# Reading a nanobody interface on a winged helix-turn-helix protein

The target is a winged helix-turn-helix domain-containing protein from the Rhizobium/Agrobacterium group: MTTKIERIRQHFLSGRSLTQLEAIGLYGAFRLAARVHELKASGMKIDTKMKEDPNGSPYAEYSLRSARVR

The starting binder is a nanobody: EVQLVESGGGLVQPGGSLRLSCAASGFTISNYSLSWVRQAPGKGLEWIGTIFTSGSIYYNPSLKSLVTISRDNSKNTLYLQMNSLRAEDTATYYCAAFDQSDDDPYGPRKGYWGQGTTVTVSS

Folding the sequences together gives this model.
């Protein structure tokens, strides 16, 4: 049975970026920043890029740094 | 007993429109965050959009001009309207319901998924 944190891990390993709305929509993961913190603690090199929505509100986009995971 | 059943898929010509339905039984959809997600052949899952319990709707920015999500609570049904369809929109389309209170990262995913309905866009 695949957990939410494992789905997010695989999302990053596939080379895709992830935002909070995508995490909710794809995986039912309502607290992405907490999951990213946990994945970083496990050794993943995850970068945060701050973006701005059309209303000017900031949000984070997370992606795996250039390291390859085998 | 608990089910999400997508319908309305099929063969459509490029430029056409299609409305997909996702009928829920065994639970009340207004108590869940509801998503449309699609998977093109050989590709990963792509988020289309989500309607939250509040009624707020958010879309994948790359698809926002092409899709509209609506919910009819009296019919316990979620809808996806798609317009100006192209071959790249060929995919299996899924609806999903997620409990907004479920924040356990190590437990099983708590939510309901439909079996999918296939949309083929071909001339």
């Amino acid at each position: 049975m695949t957990t939410k944190i494992e789905r997010i891990r695989q999302h990053f390993l596939s080379g895709r970026s992830l935002t909070q709305l995508e995490a909710i929509g794809l995986y039912g993961a309502f607290r992405l920043a907490a999951r990213v913190h946990e994945l970083k603690a496990s050794g993943m090199k995850i970068d945060t890029k701050m973006k701005e929505d059309p209303n000017g509100s900031p949000y984070a986009e997370y992606s795996l740094r250039s390291a390859r995971v085998r | 007993e608990v089910q999400l059943v997508e319908s309305g898929g099929g063969l459509v010509q490029p430029g056409g429109s299609l409305r997909l339905s996702c009928a829920a039984s065994g639970f009340t959809i207004s108590n869940y965050s509801l998503s449309w997600v699609r998977q093109a052949p050989g590709k990963g899952l792509e988020w289309i959009g989500t309607i939250f319990t509040s009624g707020s709707i958010y879309y994948n920015p790359s698809l926002k001009s092409l899709v509209t999500i609506s919910r009819d609570n009296s019919k316990n049904t979620l809808y996806l309207q798609m317009n100006s369809l192209r071959a790249e929109d060929t995919a299996t389309y899924y609806c999903a319901a997620f409990d907004q209170s479920d924040d356990d990262p190590y437990g099983p995913r708590k939510g309901y998924w439909g079996q999918g309905t296939t949309v083929t866009v071909s001339s």

The site centers on a target helix that includes Leu21 through Tyr27 and the following loop, which carries Phe30 and Arg31. Nearby lie the target's Arg35 and its N-terminal segment, with Lys4, Ile5 and Arg7. Numbering is sequential along each chain and follows no antibody scheme.

All structures and binding changes described here are computational predictions, not observations. Each mutant is built from and compared with the reference, the best design so far.

## Around the target's Phe30

What does valine in place of the binder's Ser33, in CDR1, do? It is predicted to boost binding, and this mutant becomes the reference. Both side chains rest against the target's Phe30. Valine offers the ring a branched, nonpolar surface where serine offers a hydroxyl, which probably makes it the better partner.

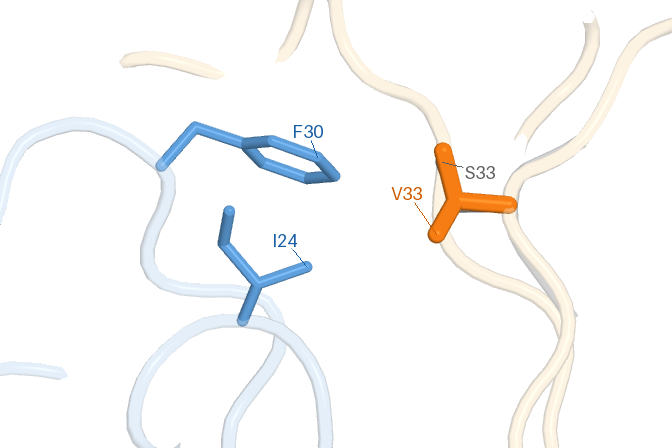
Valine (orange) in place of the binder's Ser33 (gray), with the target's Ile24 and Phe30 in blue. Throughout, dashed lines are the polar contacts of just the one model drawn; the discussion ignores those that don't recur across predictions.

How does proline in place of Gln100, in CDR3, compare? The predicted effect is neutral, so the reference stands. Proline lies against the target's Phe30, as glutamine does, which suggests that this contact does not depend on the glutamine amide.

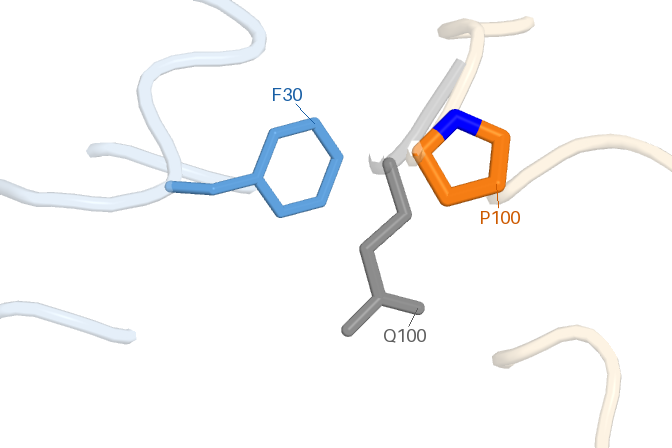
Proline in place of Gln100, beside the target's Phe30.

## The central helix and its surroundings

What follows from glutamine in place of Thr50 in CDR2, together with tyrosine in place of Arg109 in CDR3? Predicted binding stays about the same, and neither edit is kept. Threonine only grazes the target's Gly25, whereas glutamine hydrogen-bonds to the backbone of Leu21 and Gly25 and meets Ile24. Tyrosine removes a positive charge from beside the target's Arg7, keeps that contact and adds Tyr27. The binder's Phe98 also gains contact with the target's Ile24 and Gly25. These additions look favorable, so the contacts do not explain the flat result.

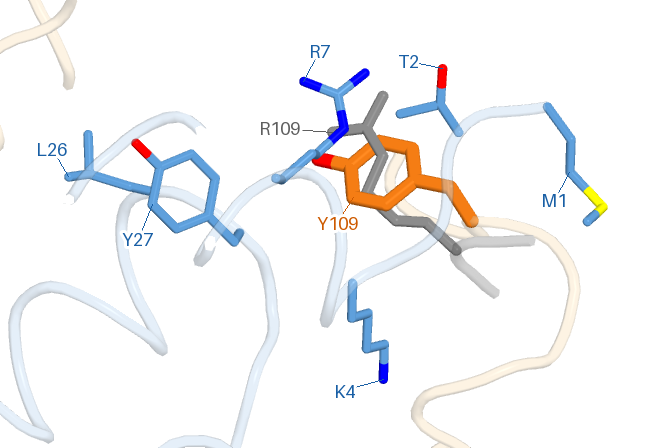
Tyrosine in place of Arg109, with target residues including Arg7 and Tyr27.

How does the binder fare with phenylalanine in place of Val33 and methionine in place of Tyr106, in CDR3? The modelled interface holds level, and the reference is unchanged. The new ring still meets the target's Phe30, but methionine only brushes Thr3 and Ile5, where tyrosine sits against Ile5. Elsewhere, the binder's Asp103 gains a hydrogen bond to the target's Phe30 backbone, while the binder's Phe52 loses the target's Ile24. Gains and losses may cancel.

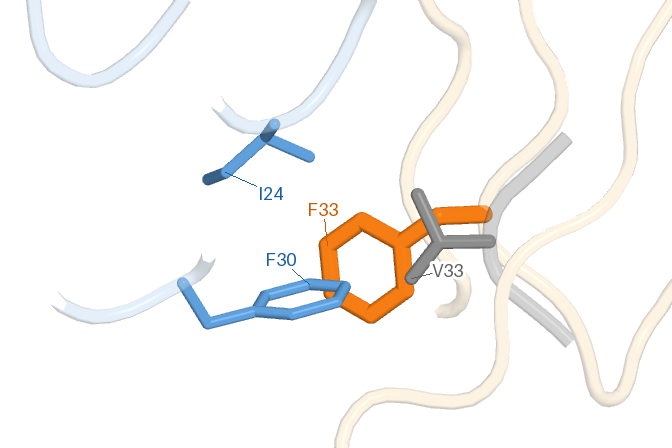
Phenylalanine in place of Val33, near the target's Ile24 and Phe30.

What about isoleucine in place of the binder's Gln100? This mutant is expected to bind about as well as the reference and is set aside. Isoleucine keeps the contact with the target's Phe30. Glutamine, proline and isoleucine all serve similarly, so extra hydrophobicity here seems to offer little.

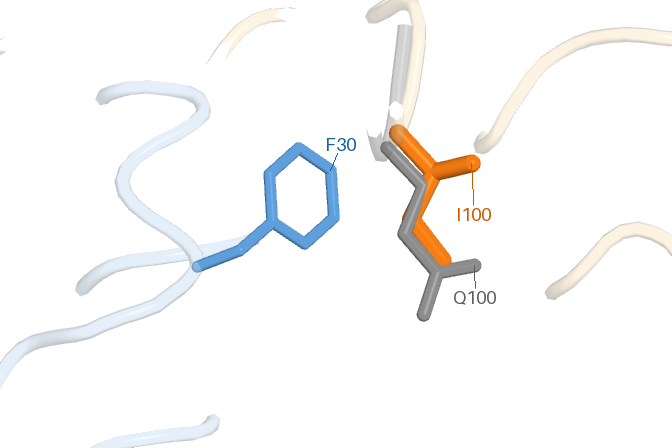
Isoleucine in place of Gln100, beside the target's Phe30.

## CDR3 and the target's N-terminal segment

What is the effect of tryptophan in place of the binder's Arg109? Predicted binding hardly moves, and arginine stays. Tryptophan removes the like-charge pairing with the target's Arg7, lies against Thr3, Arg7 and Tyr27, and hydrogen-bonds to the Tyr27 backbone. Its own backbone bonds to that of the target's Thr2. As in the mutant with tyrosine here, more contacts bring no clear advantage, for reasons the structure leaves open.

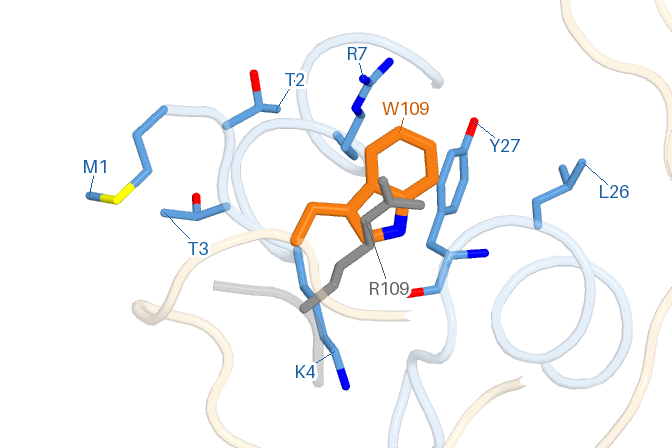
Tryptophan in place of Arg109, with target residues including Thr2, Thr3, Arg7 and Tyr27.

What happens with glutamine in place of Pro105 and isoleucine in place of Pro108, both in CDR3? The predicted effect is again neutral, and both prolines remain. Glutamine keeps the contact with the target's Arg35 but loses a backbone hydrogen bond to Ile5, while isoleucine takes over the contact with Met1. The binder's Asp102 loses its salt bridge to the target's Lys4, and its Tyr106 leaves Ile5. In possible compensation, the binder's Asp103 reaches the target's Phe30, and the charge of Arg109 no longer sits close to the target's Arg7.

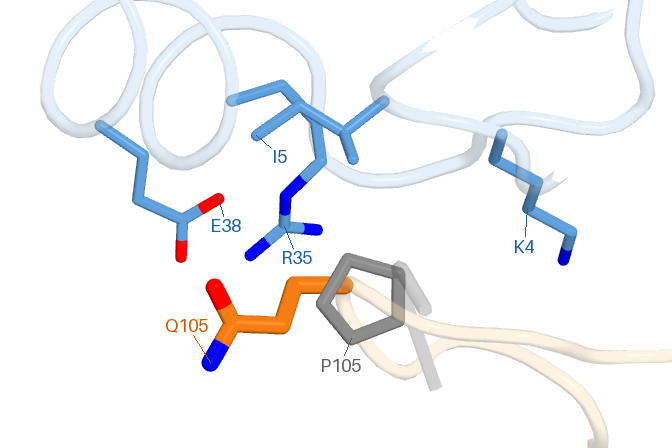
Glutamine in place of Pro105, with the target's Lys4, Ile5, Arg35 and Glu38.

How does a mutant with tyrosine in place of Phe52, in CDR2, and asparagine in place of Lys110, in CDR3, compare? It is expected to be a stronger binder, and both edits enter the reference. Tyrosine retains the target's Ile24 but gives up Leu21. Lysine has no steady partner, whereas asparagine settles against the target's Lys4, although the binder's Asp102 loses its salt bridge to that residue. Removing a positive charge near a basic patch could help, but this mutant cannot separate the two edits.

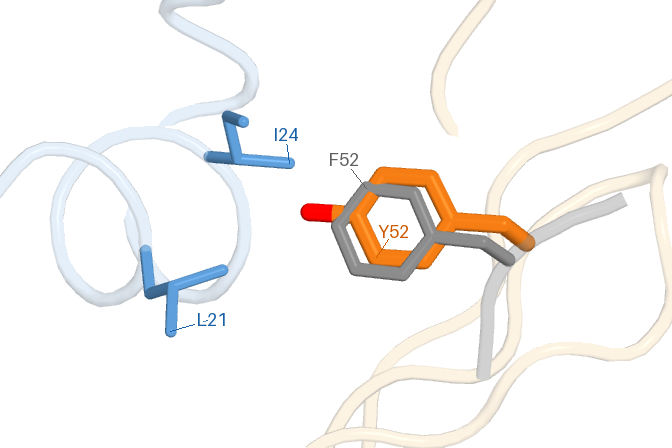
Tyrosine in place of Phe52, beside the target's Leu21 and Ile24.

## From the target's Gly25 to Arg35

What does tryptophan in place of Asp103, in CDR3, do? It is predicted to diminish binding sharply and is not kept. Aspartate forms salt bridges with the target's Arg31 and Arg35. The mutant cannot be placed reliably on the target, so its contacts are unknown. A bulky neutral ring is presumably a poor substitute for a carboxylate beside two arginines.

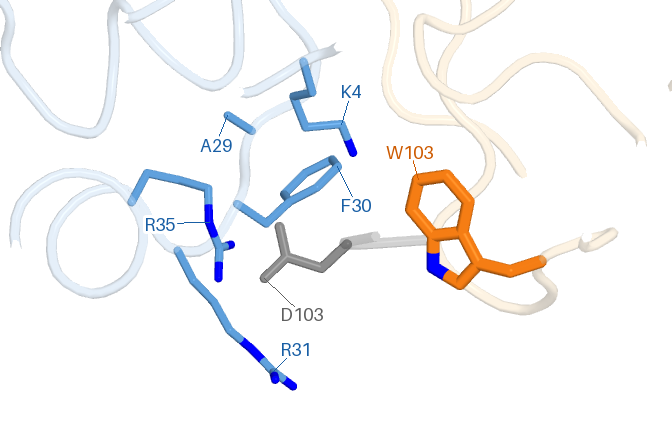
Tryptophan in place of Asp103, laid onto the reference's pose, with target residues including Phe30, Arg31 and Arg35.

And tryptophan in place of Ser35, in CDR1, combined with valine in place of Tyr106? The predicted effect is strongly negative, and the reference stands. Serine sits against the target's Gly25 and hydrogen-bonds to its backbone, while tyrosine covers the target's Ile5. No trustworthy arrangement emerges for the mutant. Glycine lets a partner approach closely, so there may be no room for tryptophan, though the loss of tyrosine could also contribute.

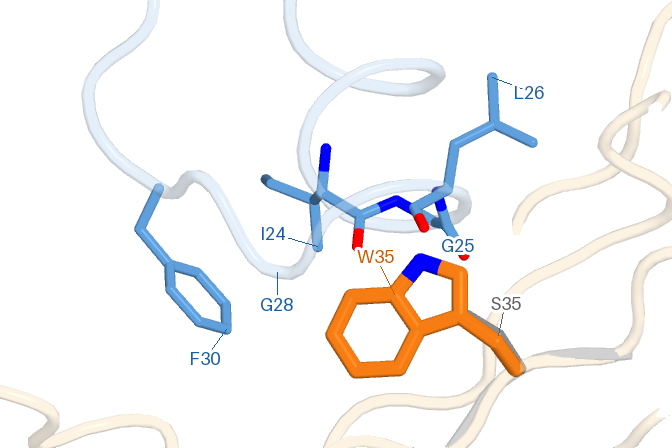
Tryptophan in place of Ser35, laid onto the reference's pose, with target residues including Ile24, Gly25 and Leu26.

How does aspartate in place of Phe98, in CDR3, fare? The modelled interface deteriorates greatly, so phenylalanine stays. Its ring spans the target's Gly25, Tyr27, Gly28 and Phe30, of which aspartate retains only Phe30. The binder also loses the Ser35 hydrogen bond and the Asn110 contact with the target's Lys4. New contacts from binder residues Tyr52, Gly107 and Arg109 do not make up the difference. The likely problem is a short, charged group on a surface suited to a broad nonpolar ring.

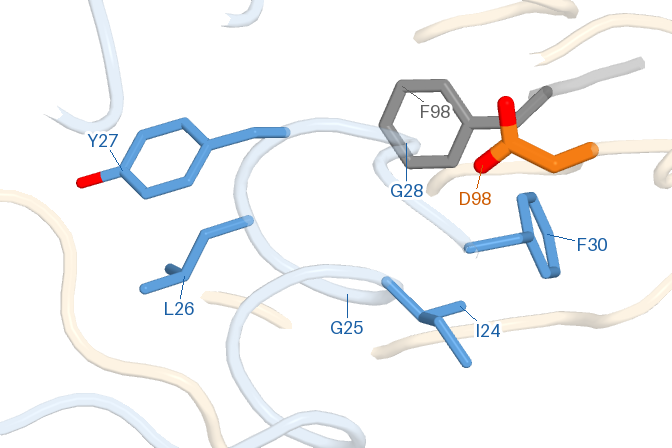
Aspartate in place of Phe98, with target residues including Gly25, Tyr27, Gly28 and Phe30.

## The target's Ile5, Leu21 and Ile24

What comes of glycine in place of the binder's Tyr106? The mutant is expected to be a weaker binder and is dropped. Glycine has no side chain to cover the target's Ile5 and only skims Thr3. Yet earlier mutants loosen the Ile5 contact without an overall penalty, so added loop flexibility may be part of the cost.

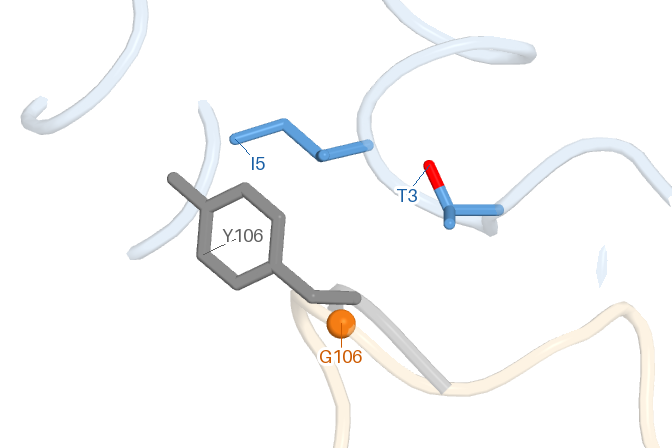
Glycine in place of Tyr106, near the target's Thr3 and Ile5.

What results from phenylalanine in place of Tyr52, along with aspartate in place of Gly107 in CDR3? The modelled interface improves, and this mutant becomes the reference. The restored phenylalanine touches the target's Leu21 as well as Ile24, a natural match between nonpolar groups. Aspartate makes only glancing contact with the target's Thr3, much as glycine does with Thr3 and Lys4, though its charge may suit the basic surroundings. Neither edit can be credited alone, but the result suggests that the earlier gain need not depend on Tyr52.

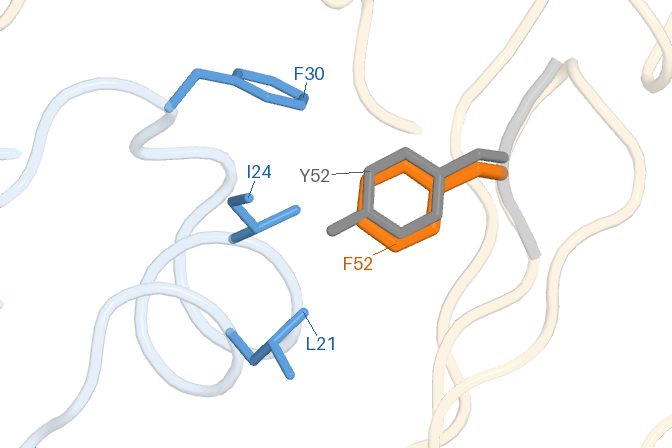
Phenylalanine in place of Tyr52, with the target's Leu21, Ile24 and Phe30.

How does the binder respond to leucine in place of Val33 and aspartate in place of Phe52? The pair is predicted to diminish binding severely, and neither edit is kept. Leucine retains the target's Phe30 and adds Ile24, but aspartate finds no lasting partner where phenylalanine covers Leu21 and Ile24. Since an earlier mutant accommodates a large ring at position 33, losing the nonpolar contact at 52 is the likelier cause, although it is not tested alone.

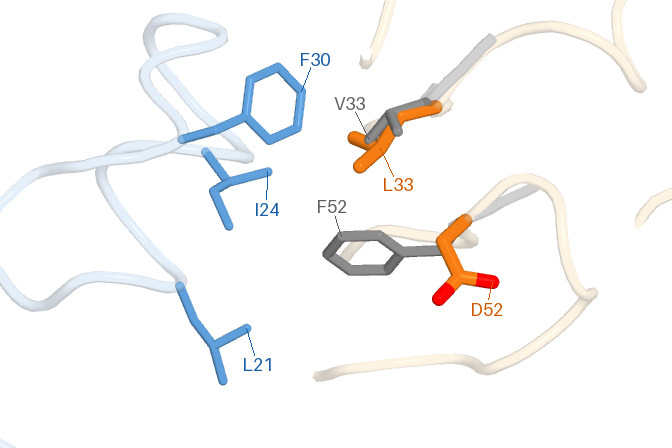
Leucine in place of Val33 and aspartate in place of Phe52, with the target's Leu21, Ile24 and Phe30.

## The target's backbone and basic side chains

What does phenylalanine in place of the binder's Asp103 do? A far weaker binder is expected, and aspartate is retained. In the current reference, it lies against the target's Phe30 and Arg31, hydrogen-bonds to the backbone of both and forms a salt bridge with Arg35. The mutant has no dependable bound structure. Like tryptophan, phenylalanine adds bulk and removes the charge, and either change could be responsible.

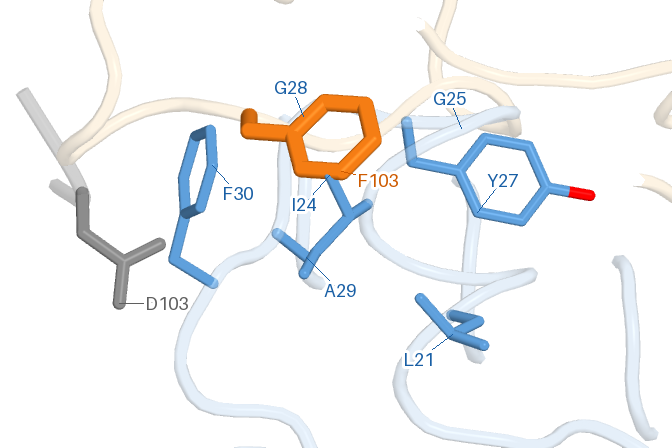
Phenylalanine in place of Asp103, laid onto the reference's pose, with target residues including Gly28, Ala29 and Phe30.

What about alanine in place of Ser35, with glycine in place of Asp99 in CDR3? The modelled interface deteriorates sharply, leaving the reference as it is. Alanine still meets the target's Gly25 but has no hydroxyl to bond to its backbone. Position 99 scarcely reaches the target's Phe30 in either form. The binder's Phe98 and Asn110 gain contacts with the target's Gly25 and Arg7, respectively, without rescuing the mutant. The lost hydrogen bond is a plausible cause, as is a looser CDR3.

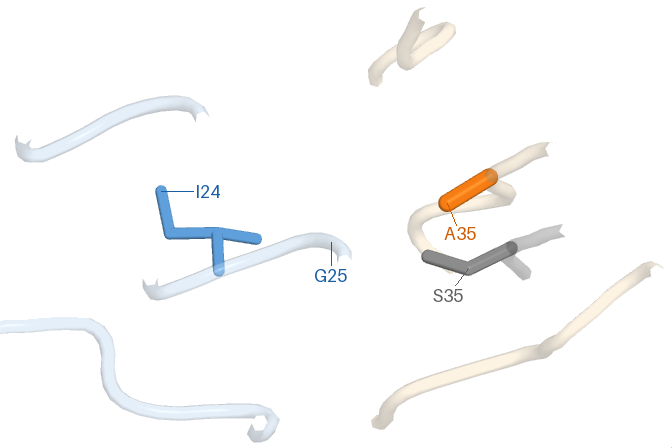
Alanine in place of Ser35, beside the target's Ile24 and Gly25.

How does the binder do with glutamate in place of Gln100 and arginine in place of Asn110? The predicted effect is negative, and both edits are left behind. Glutamate keeps the contact with the target's Phe30. Arginine gives up asparagine's contact with the target's Lys4 and its hydrogen bond to the Tyr27 backbone, and instead lies against the like-charged Arg7. The binder's Pro108 gains contact with the target's Met1. Because position 100 tolerates other edits, suspicion falls mainly on arginine, though glutamate is not ruled out.

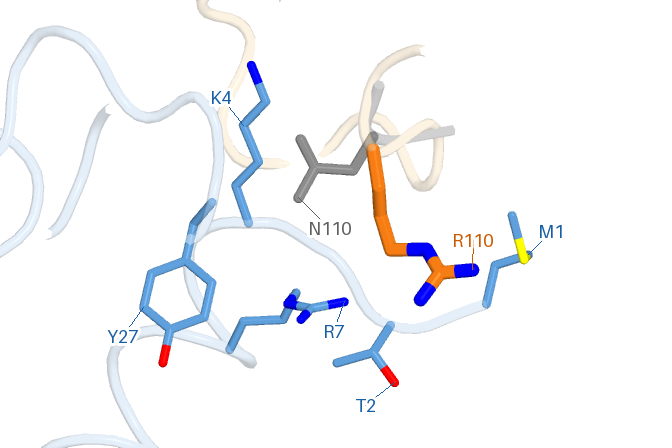
Arginine in place of Asn110, with target residues including Lys4, Arg7 and Tyr27.

What happens with lysine in place of the binder's Ser35, again with glycine in place of Asp99? This pair is predicted to diminish binding greatly and is not adopted. The mutant cannot be positioned with confidence, so no new contacts can be read. A long, charged lysine probably fits poorly where serine bonds to the target's Gly25. However, both mutants with Gly99 fare badly, so that edit may share the responsibility.

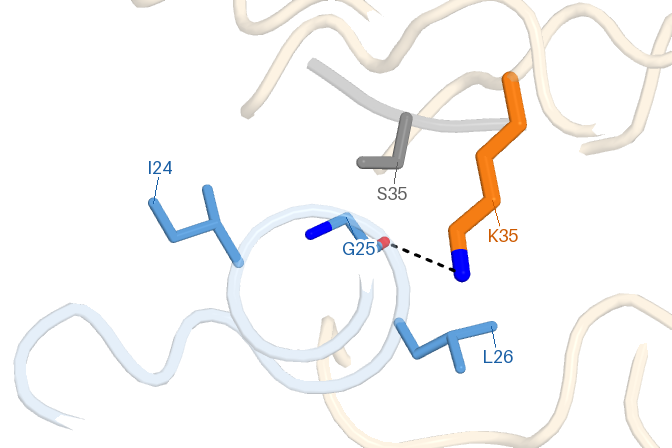
Lysine in place of Ser35, laid onto the reference's pose, with the target's Ile24, Gly25 and Leu26.

## The whole interface

The best design overall carries valine in place of Ser33, aspartate in place of Gly107 and asparagine in place of Lys110, with position 52 back at phenylalanine. It is expected to be a much stronger binder than the start, and its interface is predicted with moderate confidence.

Its sequence is: EVQLVESGGGLVQPGGSLRLSCAASGFTISNYVLSWVRQAPGKGLEWIGTIFTSGSIYYNPSLKSLVTISRDNSKNTLYLQMNSLRAEDTATYYCAAFDQSDDDPYDPRNGYWGQGTTVTVSS

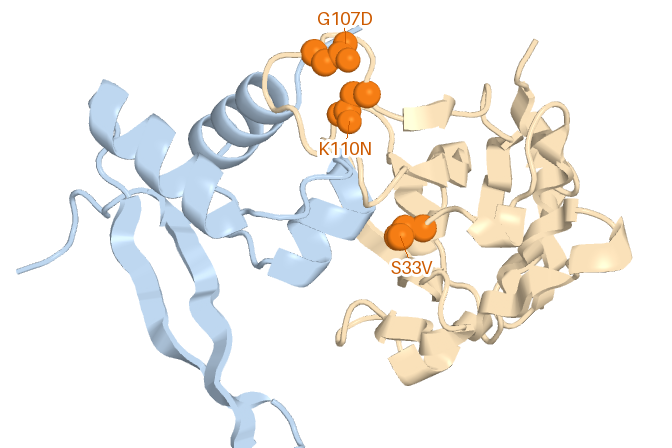
The final complex, with the target pale blue, the binder pale orange and the side chains that differ from the start as orange spheres.

Over the target's central helix and loop, the predictions favor nonpolar cover: the binder's Val33 against Phe30, its Phe98 across Tyr27, Gly28 and Phe30, and its Phe52 on Leu21 and Ile24. The binder's Val37, Trp47 and Tyr58 extend this surface, and its Leu45 backbone bonds to the target's Arg16, but none of these four is varied.

Among the binder's polar residues, the predictions favor a small hydrogen-bonding serine at 35 against the target's Gly25, aspartate at 103 beside Arg31 and Arg35, and neutral asparagine at 110 near Lys4. Tyrosine is preferred to glycine at binder position 106, while 100 and 109 accept several side chains without clear gain.

The predictions argue against aspartate at binder positions 52 or 98, aromatic rings at 103, replacing Ser35, glycine at 99 and positive charge at 110. The evidence at 35, 52, 99, 107 and 110 comes from paired edits and is therefore less certain. Extra contacts alone are no assurance of better predicted binding.